# Antibody Fv variants against a Chloroflexota DUF3253 protein

The binder covered two helical patches and their adjoining loops on a DUF3253 domain-containing protein from Chloroflexota. This surface combined aromatic and aliphatic side chains with an acidic C-terminal tail. All structures and outcomes here were computed, not measured.

Target: MPKPRKIRISDEAVFETILQLCAASWPDETVRPEDIAMTLYEPEWQALTKRIRLAVKQLAEAGHVQILRKGKPVSPDDFKGVYRVQLSDSFWHDTSDELITPAE

Starting design: VH: QITLKESGPTLVKPTQTLTLTCTFSGFSLSTGGVVVSWIRQPPGKALEWLASISWKGIAIYNPSLKSRLTVTKDTSKNQVVLTMTNMDPVDTATYYCAKEIKNYFLYWGQGTLVTVSS VL: DIQMTQSPSSLSTSVGDRVTITCRASQDISNELAWYQQKPGKAPKLLIYDATNLLSGVASRFSGSGSGTDFTFTISSLQPEDVATYFCQQAFRALATFGQGTKLEIK

Numbering runs sequentially along each chain, not by an antibody scheme. Binder residues carry HC (heavy chain) or LC (light chain), and all others are the target's. Initially, CDR-H2, CDR-L3 and nearby residues surrounded Trp26 and Trp92, while CDR-H3 and CDR-L2 met the tail around Ile100. Each step was compared with the incumbent, the best design up to that point.

## Step 1: HC 102 and LC 93

With HC Lys102 to Asn and LC Arg93 to Ala, the variant was expected to be a far weaker binder. In CDR-H3, the lysine had only brushed His93, Ser96 and Glu98, while the CDR-L3 arginine had formed a salt bridge with Asp89. The variant could not be placed reliably. Removing two positive charges beside an acidic surface may have been costly, but the edits' effects could not be separated.

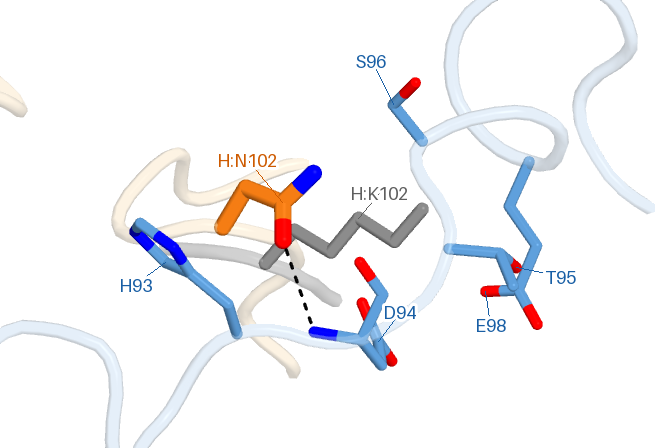
HC Lys102 (gray) to Asn (orange), with target His93, Asp94, Ser96 and Glu98 in blue. These views use one predicted model apiece and draw its polar contacts as dashes; the text counts only contacts that most of the models share.

## Step 2: LC 93

LC Arg93 to Asn left predicted affinity about the same. Asparagine still lay against Asp89 without the salt bridge, which suggests that this charge pair was dispensable. Along the tail, LC Leu54 gained a backbone hydrogen bond to Ala103, and HC Tyr107 lost its bond to Thr101. The starting design remained the incumbent.

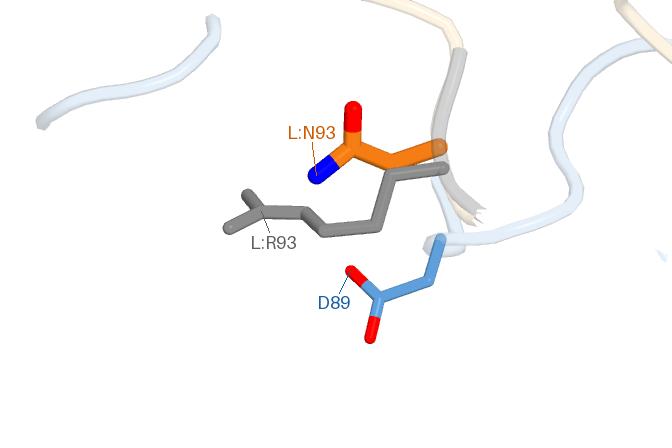
LC Arg93 to Asn, beside target Asp89.

## Step 3: HC 104 and LC 92

Together, HC Tyr104 to Trp and LC Phe92 to Val were predicted to make little difference to binding. The CDR-H3 tyrosine had rested on Ile100 and the CDR-L3 phenylalanine had grazed Asp89, but neither replacement kept a steady contact. Gains elsewhere, including HC Ser54 against Phe91, may have offset the losses.

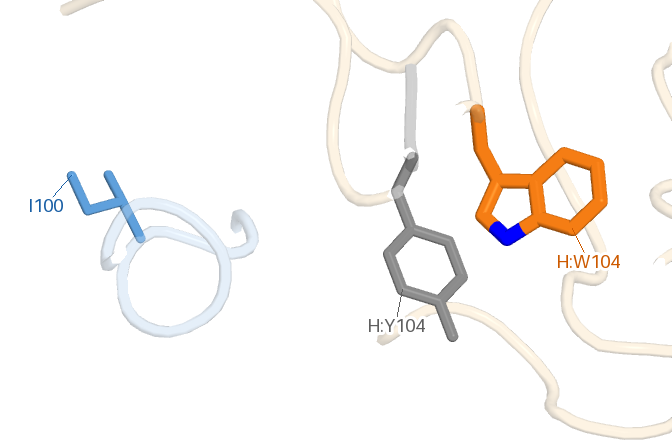
HC Tyr104 to Trp, with target Ile100.

## Step 4: HC 101

HC Ile101 to Thr was expected to neither enhance nor reduce affinity. This CDR-H3 isoleucine had made a hydrophobic contact with Ile100, whereas the smaller, polar threonine only skimmed Glu98. HC Leu106 also left Ile100, so this part of the tail packing probably contributed little.

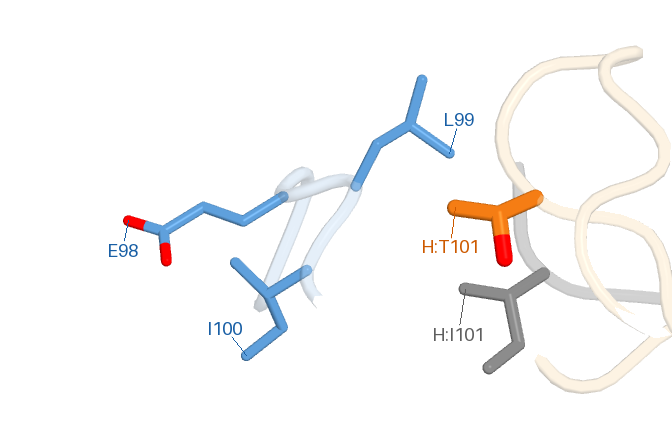
HC Ile101 to Thr, with target Glu98, Leu99 and Ile100.

## Step 5: HC 102

On its own, HC Lys102 to His was predicted to impair binding. The lysine's faint contacts with His93, Ser96 and Glu98 hardly explained this, and the variant gave no dependable complex. Histidine is mostly neutral, so lost attraction to the acidic tail is a plausible cause, one that also fits the asparagine in step 1.

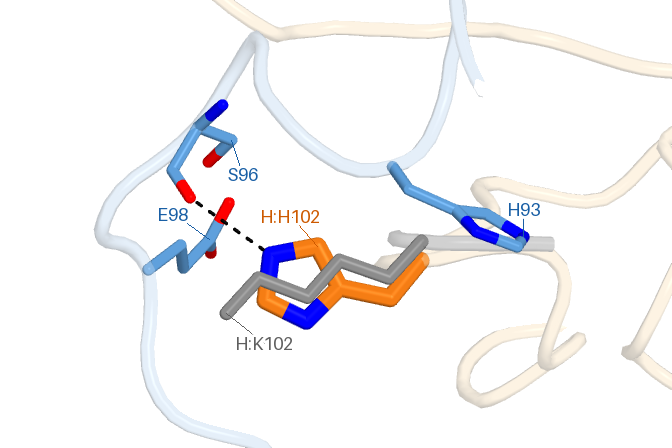
HC Lys102 to His, with target His93, Ser96 and Glu98.

## Step 6: LC 55

The LC Leu55 to Val variant was expected to be about as strong a binder as the incumbent. In CDR-L2, leucine had sat against Ile100 and Pro102, while the shorter valine only just reached the stretch from Ile100 to Ala103. Again, the tail seemed to tolerate a looser fit.

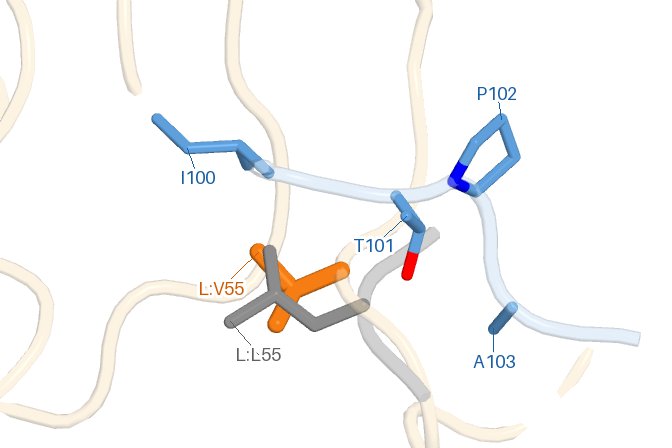
LC Leu55 to Val, alongside target Ile100 through Ala103.

## Step 7: HC 107 and LC 95

Combining HC Tyr107 to Leu with LC Leu95 to Pro was expected to reduce affinity sharply. The tyrosine had hydrogen-bonded to the backbone of Thr101 and Ala103, and LC Leu95 had leaned on Trp26. No trustworthy arrangement emerged for the variant. Leucine lacks tyrosine's hydroxyl and proline could distort CDR-L3, so either edit might have been responsible.

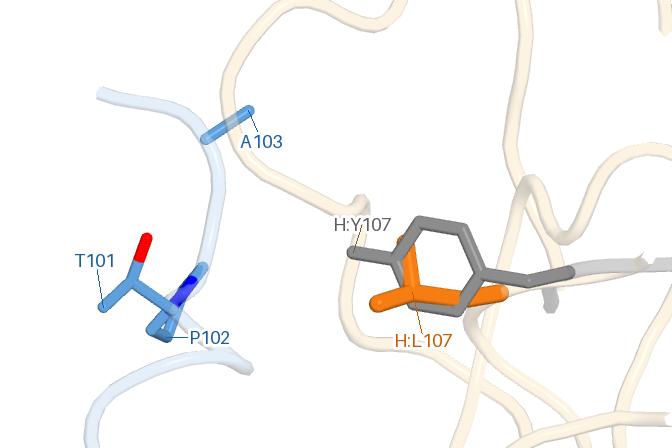
HC Tyr107 to Leu, with target Thr101, Pro102 and Ala103.

## Step 8: HC 103

HC Asn103 to Leu was predicted to improve binding greatly, and the variant became the incumbent. The CDR-H3 asparagine had touched Trp92, while leucine lay against both Trp92 and His93. A nonpolar side chain of similar size probably suited these rings better than an amide, which is costly to remove from water.

Nearby, HC Ser54 gained contact with Phe91, and the backbone of LC Ala94 hydrogen-bonded to Asp89. Some contacts with Ile100 and Thr101 were lost, again suggesting that the far tail mattered less.

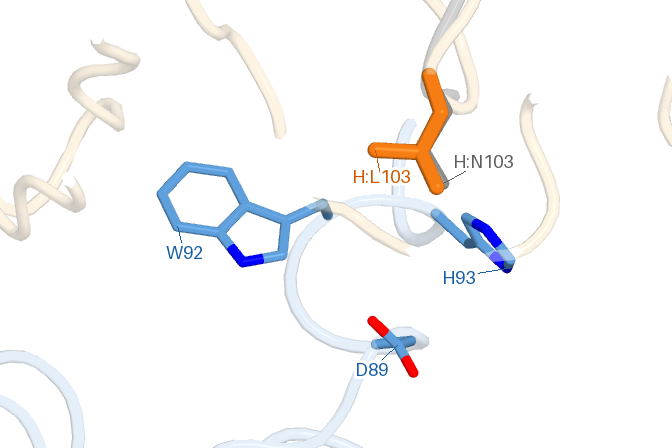
HC Asn103 to Leu, with target Asp89, Trp92 and His93.

## Step 9: LC 92

Predicted binding was essentially unchanged by LC Phe92 to His, and the edit was not kept. Both rings made only glancing contact with Asp89, consistent with a peripheral position. New contacts elsewhere, such as HC Lys102 against His93, brought no evident benefit.

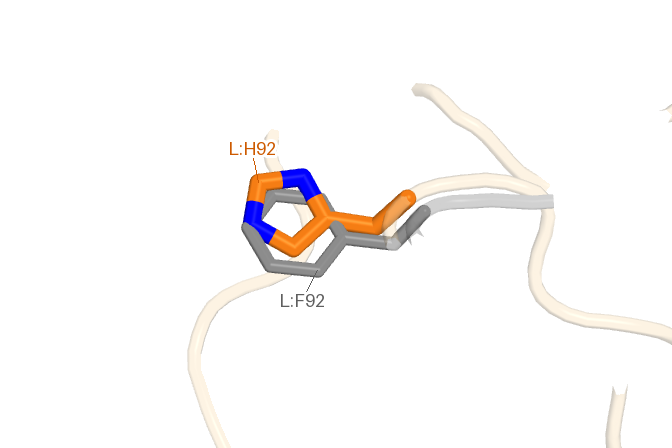
LC Phe92 to His, with no target residue close enough to be drawn.

## Step 10: HC 60

A much weaker binder was expected from HC Ile60 to Trp. This CDR-H2 isoleucine had nestled among Ala23, Trp26 and Trp92, linking the two patches. The variant's position on the target was uncertain, but the bulky indole probably overfilled a space suited to a compact hydrophobic group.

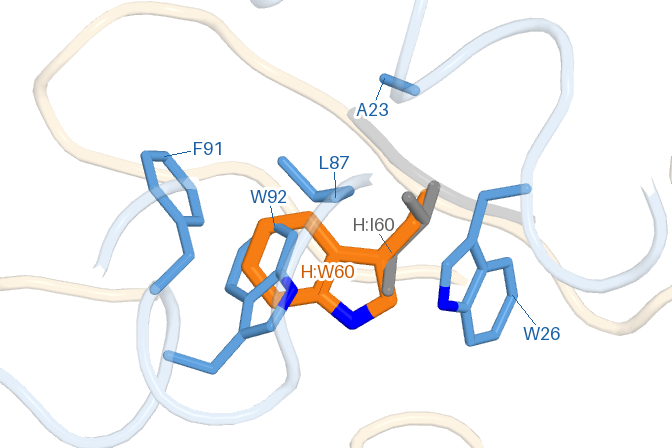
HC Ile60 to Trp, laid onto the earlier design's pose, with target Ala23, Trp26, Leu87, Phe91 and Trp92.

## Step 11: HC 59

HC Ala59 to Met was predicted to impair binding severely. Alanine had scarcely reached Ala23, and the variant yielded no reliable complex, so direct contacts did not explain the size of the loss. The longer side chain may have disturbed CDR-H2 between HC Ile58 and HC Ile60, both of which met the target.

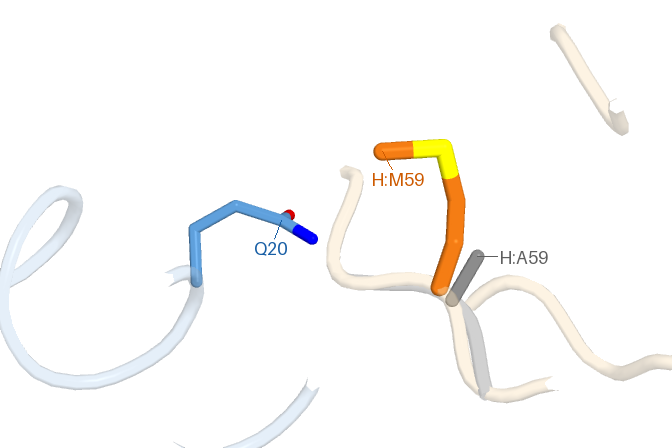
HC Ala59 to Met, with target Gln20.

## Step 12: HC 33 and HC 52

HC Gly33 to Ser and HC Ser52 to Met were jointly expected to enhance affinity, and both were carried forward. In CDR-H1, glycine had only brushed Asp94 and Thr95, whereas serine settled against Asp94. In CDR-H2, methionine kept the contact with Trp92 and offered more nonpolar surface. HC Lys102 also gained contact with His93. The benefit could have come from either edit or both.

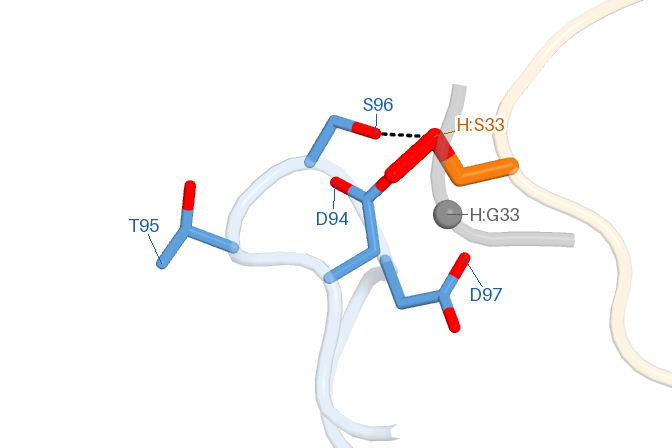
HC Gly33 to Ser, beside target Asp94 through Asp97.

## Step 13: HC 52

With HC Met52 to Tyr, the design was expected to be a stronger binder and took over as the incumbent. Both side chains contacted Trp92, but a flat, rigid ring may have matched the indole better than a flexible chain. HC Ser33 gained a hydrogen bond to the Ser96 backbone and LC Ala94 closed against Asp89, although HC Lys102 lost its packing with His93.

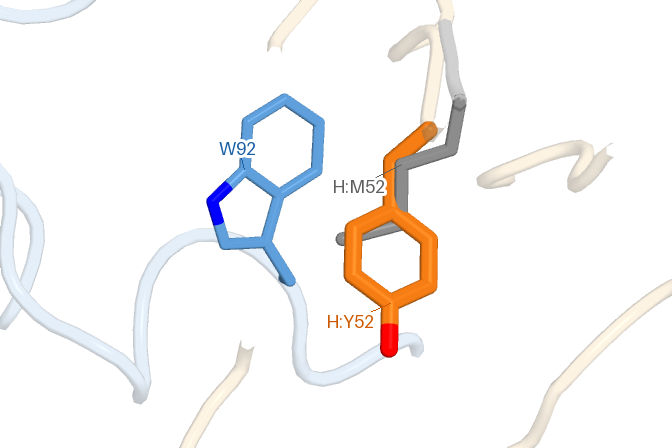
HC Met52 to Tyr, beside target Trp92.

## Step 14: HC 54 and LC 93

The pairing of HC Ser54 to Asn and LC Arg93 to His was predicted to impair binding heavily. The CDR-H2 serine had fitted against Phe91 and Trp92, while the arginine by then only grazed Asp89. The new contacts could not be modelled with confidence. The tolerance at LC 93 in step 2 points toward crowding at HC 54, although neither edit was tested alone.

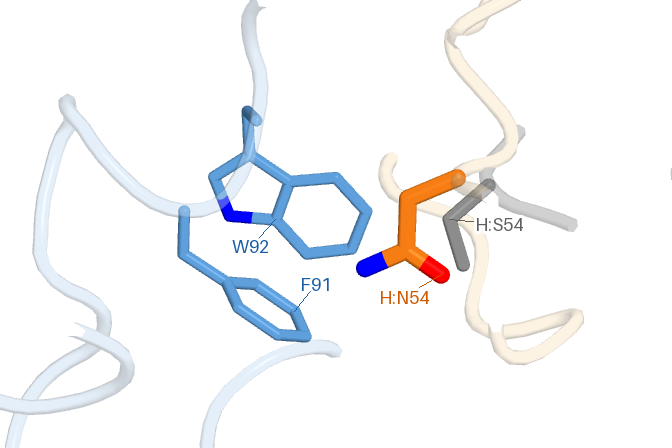
HC Ser54 to Asn, with target Phe91 and Trp92.

## Step 15: HC 107

HC Tyr107 to Lys was expected to reduce affinity. The tyrosine no longer held a steady target contact, and lysine made none. However, HC Ser33 lost its bond to Ser96, and LC Ala94 lost its packing with Asp89 and Trp92. The ring may have supported the base of CDR-H3, an indirect role also compatible with step 7.

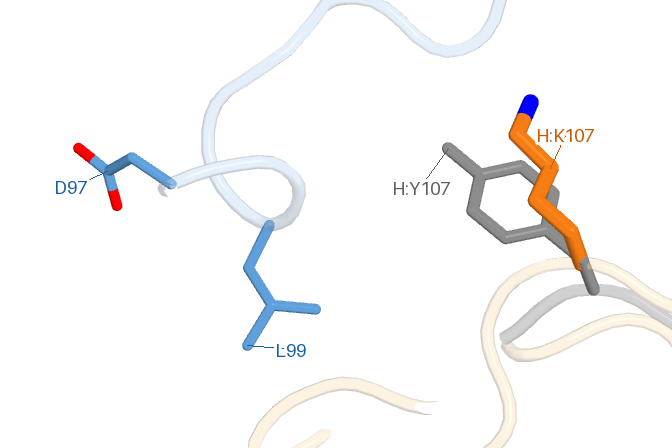
HC Tyr107 to Lys, with target Asp97 and Leu99.

## Step 16: HC 33 and HC 54

The variant with HC Ser33 to Arg and HC Ser54 to Tyr was expected to be a far weaker binder. HC Ser33 had hydrogen-bonded to Asp94 and the backbone of Thr95 and Ser96, which arginine touched only lightly. Tyrosine retained contact with Phe91 and Trp92. HC Lys99 gained a salt bridge with Glu98, but HC Ile101 came away from Asp94 and Asp97. Lost hydrogen bonds, added bulk at HC 54 or both could explain the outcome.

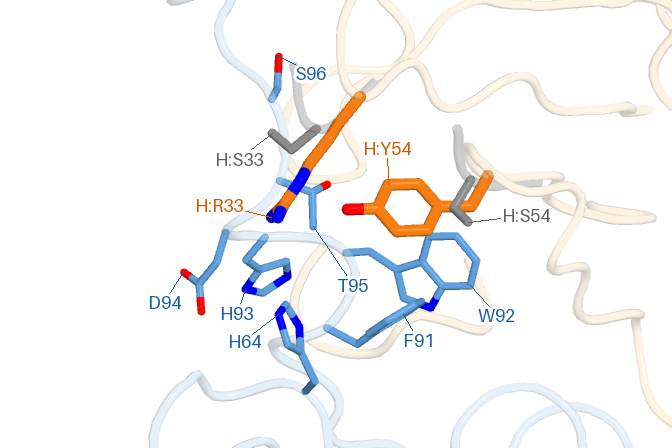
HC Ser33 to Arg and HC Ser54 to Tyr, with target His64 and Phe91 through Ser96.

## The best design

The incumbent from step 13 finished best and was expected to be a far stronger binder than the starting design. Its net edits were HC Gly33 to Ser, HC Ser52 to Tyr and HC Asn103 to Leu.

Final design: VH: QITLKESGPTLVKPTQTLTLTCTFSGFSLSTGSVVVSWIRQPPGKALEWLAYISWKGIAIYNPSLKSRLTVTKDTSKNQVVLTMTNMDPVDTATYYCAKEIKLYFLYWGQGTLVTVSS VL: DIQMTQSPSSLSTSVGDRVTITCRASQDISNELAWYQQKPGKAPKLLIYDATNLLSGVASRFSGSGSGTDFTFTISSLQPEDVATYFCQQAFRALATFGQGTKLEIK

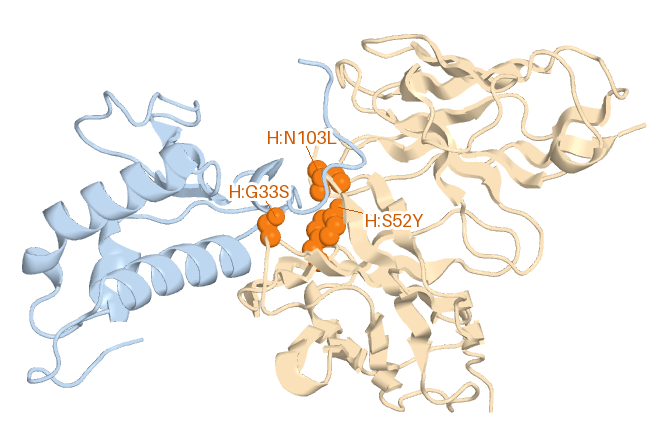
The whole final complex, with the target pale blue, the binder pale orange and side chains that differ from the start as orange spheres.

## What this target wants from a binder

The predictions favored a hydrophobic enclosure for Trp92, with leucine at HC 103, tyrosine at HC 52 and a compact isoleucine at HC 60. HC Val35 and LC Ala94 completed it, while HC Trp49, HC Pro63 and LC Leu95 covered Trp26, although none of these was tested singly.

Beside the acidic loop, the favored chemistry was polar: a small hydrogen-bonding serine at HC 33 and lysine at HC 102. HC Lys99 also formed a salt bridge with Asp94 in the final model. Packing around Ile100 and the salt bridge to Asp89 appeared more dispensable.

The predictions argued against bulk at HC 59 and HC 60, removing the charge at HC 102, and replacing HC Tyr107 even when it lay off the target. On the weaker evidence of paired edits, they also favored keeping HC 33 and HC 54 small and avoiding proline at LC 95.